# Editing a minibinder against a PKD domain-containing protein

The surface of a folded, strand-rich protein is already well served by water. A binder must pay for displacing that water, replacing the hydrogen bonds it breaks and finding suitable neighbours for any charges it buries. Here an 84-residue minibinder faces that problem against a PKD domain-containing protein from Phaeodactylibacter, or possibly one domain of it.

Target sequence: PFQVQFYDLSDYEPAEWLWDFGDGSTSTDTLPQHTFPGYGTYEVCLTVSNGNGSGMQCKELEFTMPNSTAEAEREAISATAFPNPFQERFSLSLRPGWLPVDAWLEVYDAVGRQVHRQPLRAGVNGVELAGQPGGVYVWRVVQRGQVLRVGKIVKL

Starting binder: MSADERLERLERAMLRSYELLEELLAEFGLSWDDFRDVRRNEVDENSVVIEALVLPEDGSRWTFVFDVRLTDPVRIVSIEVRRA

Predicted complex (target, then binder):
Amino acid sequence: PFQVQFYDLSDYEPAEWLWDFGDGSTSTDTLPQHTFPGYGTYEVCLTVSNGNGSGMQCKELEFTMPNSTAEAEREAISATAFPNPFQERFSLSLRPGWLPVDAWLEVYDAVGRQVHRQPLRAGVNGVELAGQPGGVYVWRVVQRGQVLRVGKIVKL
Amino acid sequence: MSADERLERLERAMLRSYELLEELLAEFGLSWDDFRDVRRNEVDENSVVIEALVLPEDGSRWTFVFDVRLTDPVRIVSIEVRRA
């Protein structure tokens, strides 16, 4: 079973909501929580209406079995970035005992542009970003092309 | 819209999504330490879907989906919090 909490943030001012979850279920709640019965693809449609008309939007939701090998690798790694926020440099601390063979730290700015890349070594890795503007950055630990860990950090 | 303007709006879309993600993580008892991936899927020139994957230690799989319009200002028009 797959539980989904829906939020519709459109500025349409409806008097009525009708959610059709594509599994035989419907709801008139504004913020429904629905449990889908299993793996598969569901077409979820929201119809909103008022005294002057109605509108409908649909999306496909797909629930597939996860790739167990990649998920096991991601679950085995721990990485912590500190301090947050940081001024010029931060440290990325890797799970004790994990050997980062062919592993890299990638750092991206708020628009997804890679601004830094460095190889990882066991333990604590210093990361210098003094030349980058203040703001939000996303970091990734990647090994052999697989993203193992992602996080957010703020530069002052 | 120019290419430079579009890039700036994508930046704002990511920032707004991360701000809401932080609030949602707290609401659902999740941590940035469990954040694993983010994807940006450009639907058309004015729409982007941002998907964030969060995998806490309890084995559950959470996906936060932000549907964003690249207007001025950018607007998140829907959020889905999926738990498996």
């Amino acid at each position: 079973p797959f539980q989904v909490q829906f939020y519709d943030l459109s500025d349409y001012e409806p008097a009525e909501w009708l959610w059709d979850f594509g599994d035989g279920s419907t709801s008139t709640d504004t913020l429904p929580q629905h449990t889908f019965p299993g793996y598969g693809t569901y077409e979820v449609c929201l119809t909103v209406s008022n005294g002057n008309g109605s509108g409908m939007q649909c999306k496909e939701l797909e629930f597939t079995m996860p790739n167990s090998t990649a998920e096991a690798e991601r679950e085995a790694i721990s990485a912590t970035a500190f301090p947050n926020p940081f001024q010029e440099r931060f440290s990325l601390s890797l799970r004790p005992g994990w050997l980062p063979v062919d592993a890299w730290l990638e750092v991206y700015d708020a628009v997804g542009r890679q601004v830094h890349r460095q190889p990882l070594r066991a333990g604590v890795n210093g990361v210098e970003l003094a030349g980058q503007p203040g703001g939000v950055y996303v970091w990734r630990v990647v090994q052999r092309g697989q993203v193992l860990r992602v996080g957010k950090i703020v530069k002052l | 819209m120019s290419a430079d303007e579009r890039l700036e709006r994508l930046e704002r879309a990511m920032l707004r999504s991360y701000e809401l993600l932080e609030e949602l993580l707290a609401e659902f008892g999740l941590s940035w330490d469990d954040f694993r991936d983010v994807r940006r899927n450009e639907v058309d020139e004015n729409s982007v879907v941002i998907e964030a994957l969060v995998l806490p230690e309890d084995g559950s799989r959470w996906t936060f989906v932000f549907d964003v319009r690249l207007t001025d200002p950018v607007r998140i028009v829907s959020i889905e919090v999926r738990r498996a």

The structures and binding effects described are a prediction model's presumably sensible guesses, and none has been measured. Each mutant is made from, and compared with, the best design so far, called the parent sequence. The starting binder cannot be placed reliably on the target.

## Arg82→Asn

Binder Arg82, on strand 4, has no assignable partner yet. Replacing it with asparagine is predicted to be harmful, and the parent sequence stands. The mutant's position is equally uncertain, so contacts offer no explanation.

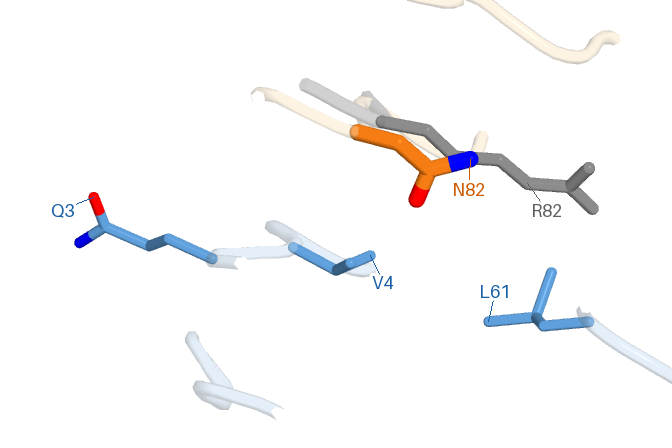
Arg82→Asn near target Gln3, Val4 and Leu61, with the old side chain in gray, the new in orange and target residues in blue. Throughout, dashed lines are the polar contacts of just the one model drawn; the text follows the consensus of the predictions, so the two can differ.

## Ile79→Arg

This edit puts a charge in place of binder Ile79, another strand 4 residue without known contacts. Predicted affinity decreases, and isoleucine stays. Neither design docks convincingly, leaving the cause open.

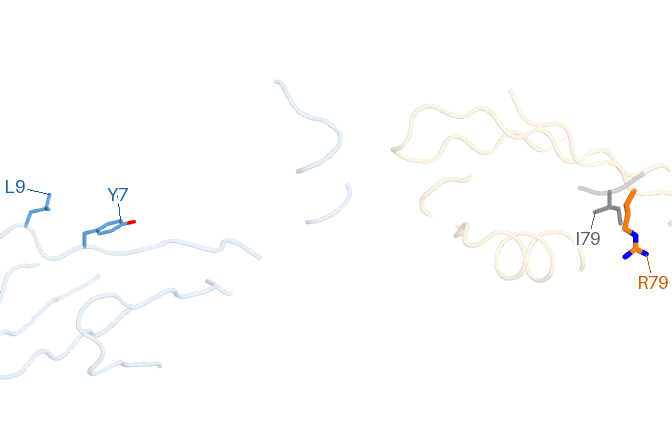
Ile79→Arg near target Tyr7 and Leu9.

## Glu80→Asp/Arg83→Met

On the same unplaced strand, binder Glu80 is shortened and Arg83 loses its charge. The pair is expected to hurt and is dropped. Still without a trustworthy complex, neither edit can be blamed.

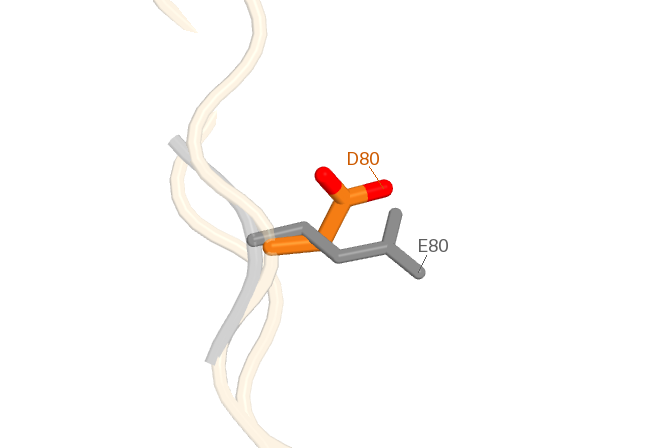
Glu80→Asp, with the old binder laid onto the new pose and no target residue close enough to draw.

## Val77→Glu/Ala84→Gln

Two nonpolar strand 4 residues, Val77 and the terminal Ala84, become polar; neither has established contacts. Predicted affinity increases greatly, and this mutant becomes the parent sequence.

A defined complex now emerges. Binder Glu77 forms a main-chain hydrogen bond with target Leu9, while Gln84 lies against target Phe2 and Phe63 and hydrogen-bonds to the Thr64 backbone. Glutamine's reach may secure the strand's end, although this mutant does not separate the edits.

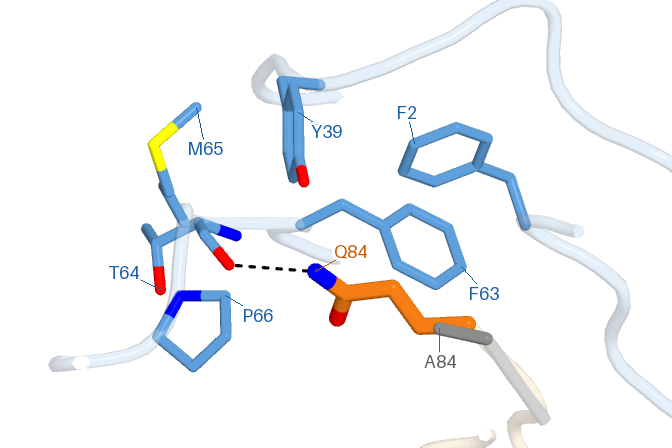
Ala84→Gln among target Phe2, Tyr39, Phe63 and Thr64.

## Glu80→Pro/Gln84→Ala

Binder Glu80 rests on target Val4 and Phe6, and Gln84 holds the contacts just described. With proline and alanine in their places, the design is predicted to bind far more weakly and is discarded. The docking becomes unreliable again. Proline lacks a backbone NH and may distort the strand, while alanine removes most of glutamine's contact surface; either could matter.

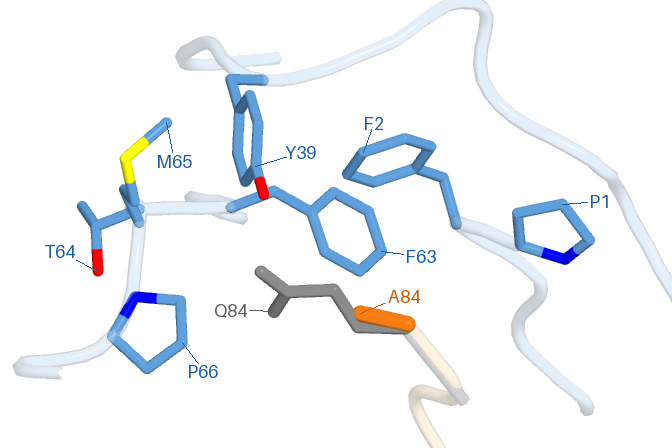
Gln84→Ala, laid onto the earlier pose near target Phe2, Phe63 and Thr64.

## Glu11→Asn/Arg36→Glu

Binder Glu11, in helix 1, touches target Ala110 and Val111. Arg36, on strand 1, lies against the like-charged target Arg149. Changing both is predicted to be harmful, so the parent sequence remains.

Asn11 finds no steady partner, Glu36 only grazes Arg149, and binder Tyr18 loses target Lys152. The lost packing may outweigh any relief from charge repulsion.

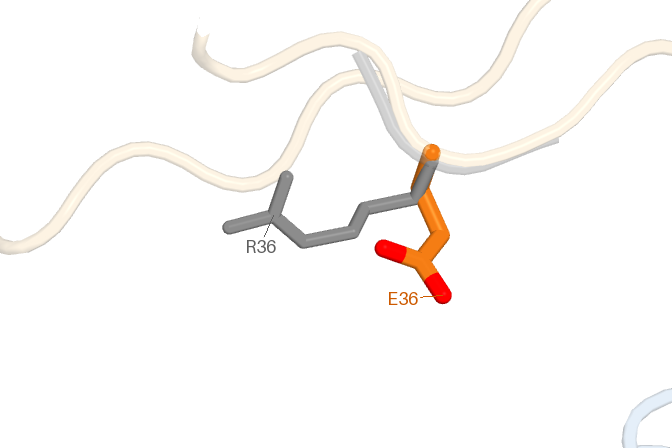
Arg36→Glu, with the old binder laid onto the new pose and no target residue within drawing range.

## Glu77→Val/Glu80→Gln

These edits remove two charges from binder strand 4, where Glu77 bonds to the backbone of target Leu9 and Glu80 meets Val4 and Phe6. Predicted affinity increases, and both are carried forward.

Val77 and Gln80 keep those contacts, but the binder shifts. Its Leu55 gains target Glu73 and Arg74, and its Arg61 forms a salt bridge with Glu73, while helix 1 gives up contacts with target Ala110, Val136 and Val138. Credit cannot be divided, but Glu77 is evidently dispensable, as suits a contact made through the backbone.

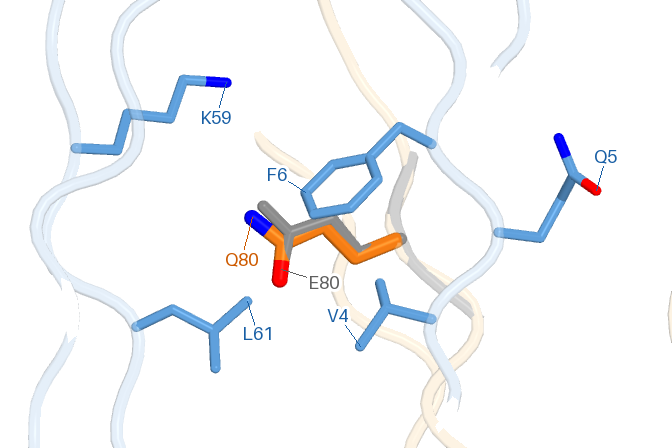
Glu80→Gln near target Val4, Phe6 and Lys59, with the old binder laid onto the new pose.

## Ile79→Val

Binder Ile79 pairs its backbone with target Tyr7 and sets its side chain against Tyr7 and Leu9. Trimming it to valine is expected to hurt badly and is not kept. The binder loses its defined position. Since valine suits strands well, the likelier cause is reduced nonpolar contact.

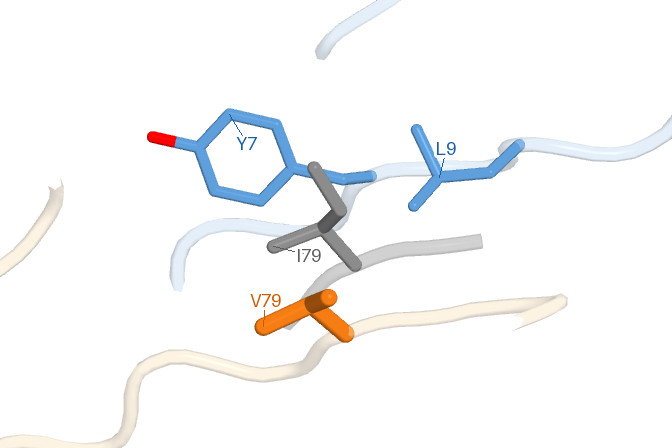
Ile79→Val beside target Tyr7 and Leu9.

## Arg83→Tyr/Gln84→Tyr

Binder Arg83 makes a main-chain hydrogen bond with target Gln3, and Gln84 sits against Phe2 and Phe63. Predicted affinity decreases sharply when both become tyrosine, and the mutant is set aside. No dependable complex remains. Rigid rings may fit this strand end poorly, though neither edit is isolated.

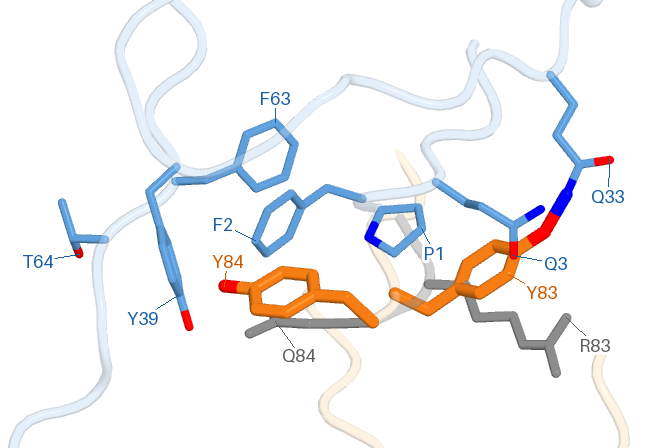
Arg83→Tyr/Gln84→Tyr near target Phe2, Gln3 and Phe63.

## Ile76→Val

Binder Ile76, on strand 4, only brushes target Leu9. The valine mutant is predicted to bind much more weakly, so isoleucine is retained. The docking turns uncertain, which so marginal a contact does not explain; Ile76 may instead support the binder's own fold.

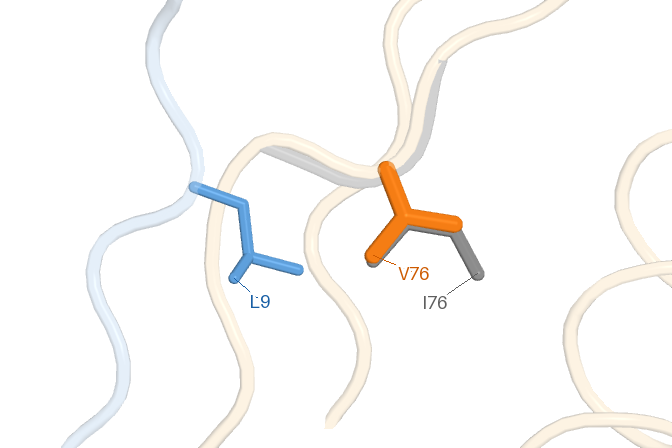
Ile76→Val, laid onto the earlier pose beside target Leu9.

## Leu55→Val/Ile79→Ala

Binder Leu55, in a loop, lies along target Glu73 and Arg74, with a backbone hydrogen bond to the latter, while Ile79 covers Tyr7 and Leu9. Shrinking both is predicted to be very harmful, and neither edit survives. The model no longer settles on a complex. This agrees with the Ile79→Val result but leaves the share of Val55 unknown.

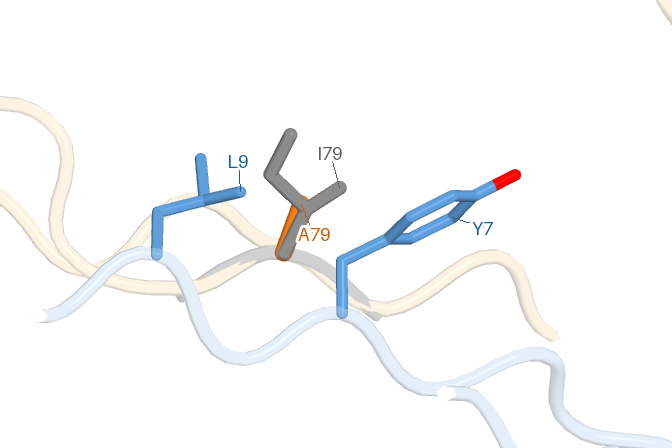
Ile79→Ala, laid onto the earlier pose beside target Tyr7 and Leu9.

## Pro56→Tyr

The next binder loop residue, Pro56, makes only glancing contact with target Arg74. With tyrosine there, predicted affinity decreases steeply, and the parent sequence holds. The mutant cannot be docked with assurance. That contact explains little, but proline's rigidity may shape the loop.

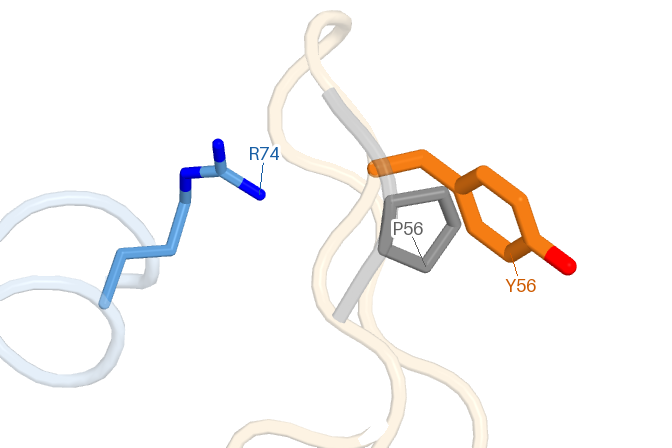
Pro56→Tyr, laid onto the earlier pose near target Arg74.

## Gln84→Ala

Binder Gln84, which touches target Phe2 and Phe63, is now cut back on its own. The edit is expected to hurt greatly and is rejected. Ala84 still meets Phe2 but no longer reaches Phe63. This isolates glutamine's importance and suggests that it drove much of the earlier gain from Val77→Glu/Ala84→Gln.

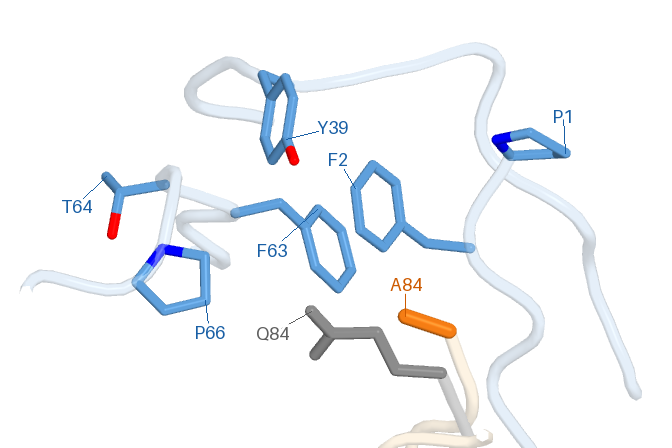
Gln84→Ala near target Phe2, Phe63 and Thr64.

## Ala3→Lys/Leu55→Asp

Charges replace binder Ala3, a helix 1 residue without a steady partner, and Leu55, which lies along target Glu73 and Arg74. The mutant is predicted to bind far more weakly and is abandoned. Its placement is unresolved. Aspartate would sacrifice nonpolar surface and could repel Glu73, although Lys3 may contribute too.

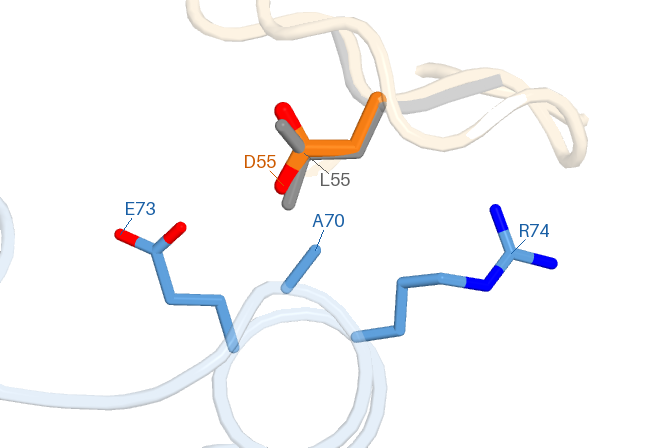
Leu55→Asp, laid onto the earlier pose near target Ala70, Glu73 and Arg74.

## Phe28→Ser/Gln84→Arg

Binder Phe28, in helix 1, leans on target Gln5, and Gln84 on Phe2 and Phe63. Together, serine and arginine are predicted to be strongly harmful, leaving the parent sequence unchanged. Again no credible docking is found. Losing the ring or placing a charge beside the target's phenylalanines could each be responsible.

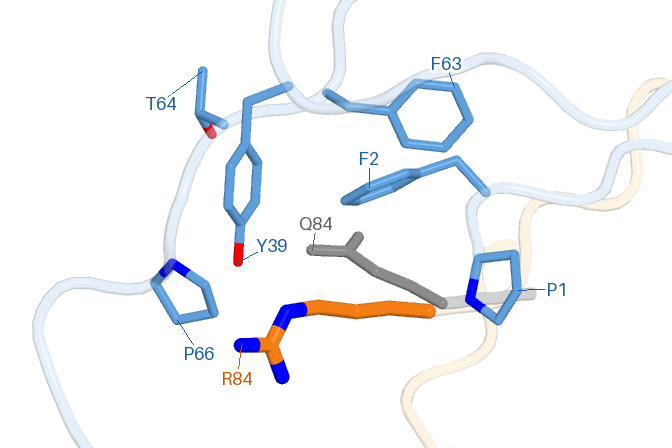
Gln84→Arg, laid onto the earlier pose near target Phe2, Tyr39 and Phe63.

## Leu10→Phe/Arg61→Val

Binder Leu10, in helix 1, has no persistent target contact. Arg61, on strand 3, touches target Pro66 and forms a salt bridge with Glu73. Predicted affinity decreases on changing both, and the pair is not adopted.

Phe10 gains no partner, and Val61 keeps Pro66 but loses the salt bridge. New contacts, from binder Arg36 to the target Glu73 backbone and from Leu55 to target Ala70, apparently fail to compensate.

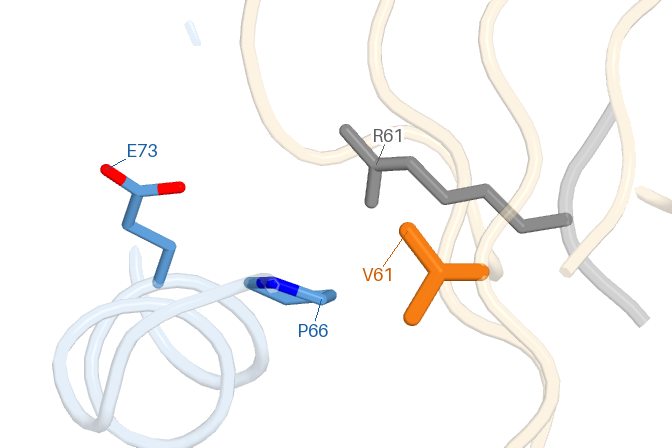
Arg61→Val near target Pro66 and Glu73.

## Arg40→Leu

Binder Arg40, on strand 1, lightly touches target Ala81 and Asn84. Leucine is expected to help, and the mutant becomes the parent sequence.

Leu40 settles against target Phe82, whose ring probably suits a compact hydrocarbon neighbour. Binder Asp4 gains a salt bridge with target Arg89, Phe35 reaches target Ser78, and Val38 makes a backbone hydrogen bond to target Thr80. The binder gives up its Leu55 packing with Arg74 and its Arg61 salt bridge with Glu73, so neither is essential.

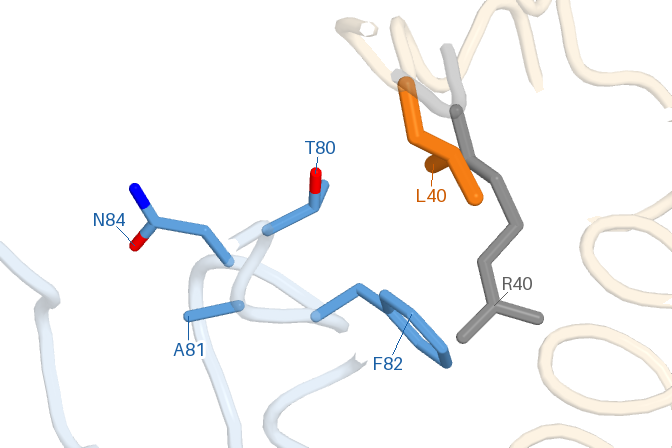
Arg40→Leu near target Thr80, Ala81, Phe82 and Asn84.

## Gln80→Asp

Binder Gln80 rests on target Val4 and Phe6. With aspartate, the design is predicted to bind more tightly, and the edit is kept.

Asp80 preserves that packing and forms a salt bridge with target Lys59, which loses its bonds to binder Asp67 and Ser78. Binder Gln84 regains its hydrogen bond to the target Thr64 backbone, though Arg82 now lies near the like-charged Lys59. Placement of the carboxylate probably matters more than charge alone, since Glu80 made no such bridge. Asp80 fared differently alongside Met83, but in a binder that lacked Gln84 and had no defined docking.

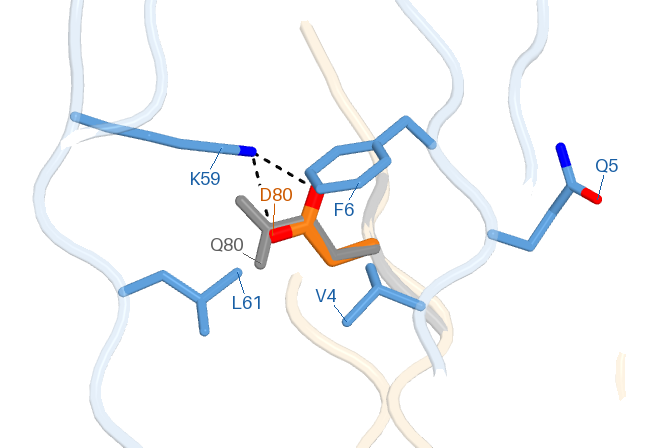
Gln80→Asp near target Val4, Phe6 and Lys59.

## What the target asks of a binder

The best design overall carries Arg40→Leu/Glu80→Asp/Ala84→Gln. Its predicted affinity is far above that of the start, and its interface is modelled with confidence.

Final binder: MSADERLERLERAMLRSYELLEELLAEFGLSWDDFRDVRLNEVDENSVVIEALVLPEDGSRWTFVFDVRLTDPVRIVSIDVRRQ

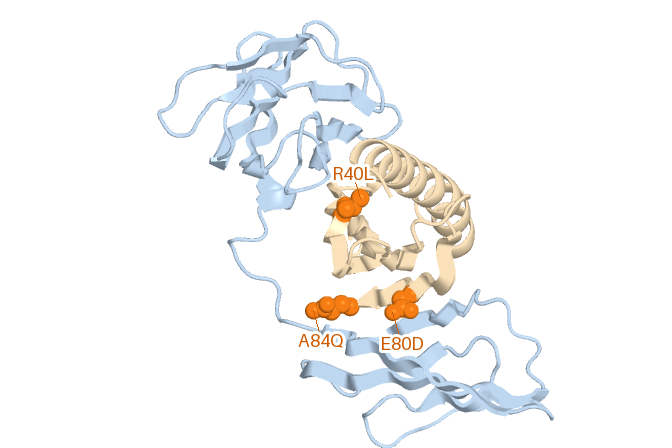
The final complex, with the target in pale blue, the binder in pale orange and side chains that differ from the start as orange spheres.

The predictions favor a binder that pairs strand with strand, its positions 77, 79, 81 and 83 bonding through the backbone to target Leu9, Tyr7, Gln5 and Gln3. Along that strand they favor isoleucine at 79 to cover target Tyr7 and Leu9, aspartate at 80 to meet Lys59, and glutamine at 84 to span Phe2 and Phe63.

A second patch centres on target Phe82, where leucine at binder position 40 is preferred to arginine and joins the binder's Leu7, Leu10 and Met14. Salt bridges from binder Asp4 to target Arg89 and from Asp37 to target Arg149 flank it, though neither is tested directly.

The predictions argue against shortening binder Ile76, Ile79 or Gln84, and against tyrosine in place of Pro56, even where the target contact looks minor. On the weaker evidence of paired edits, they also discourage proline at 80, tyrosine or arginine at 84, serine at 28, and a smaller or acidic residue at 55.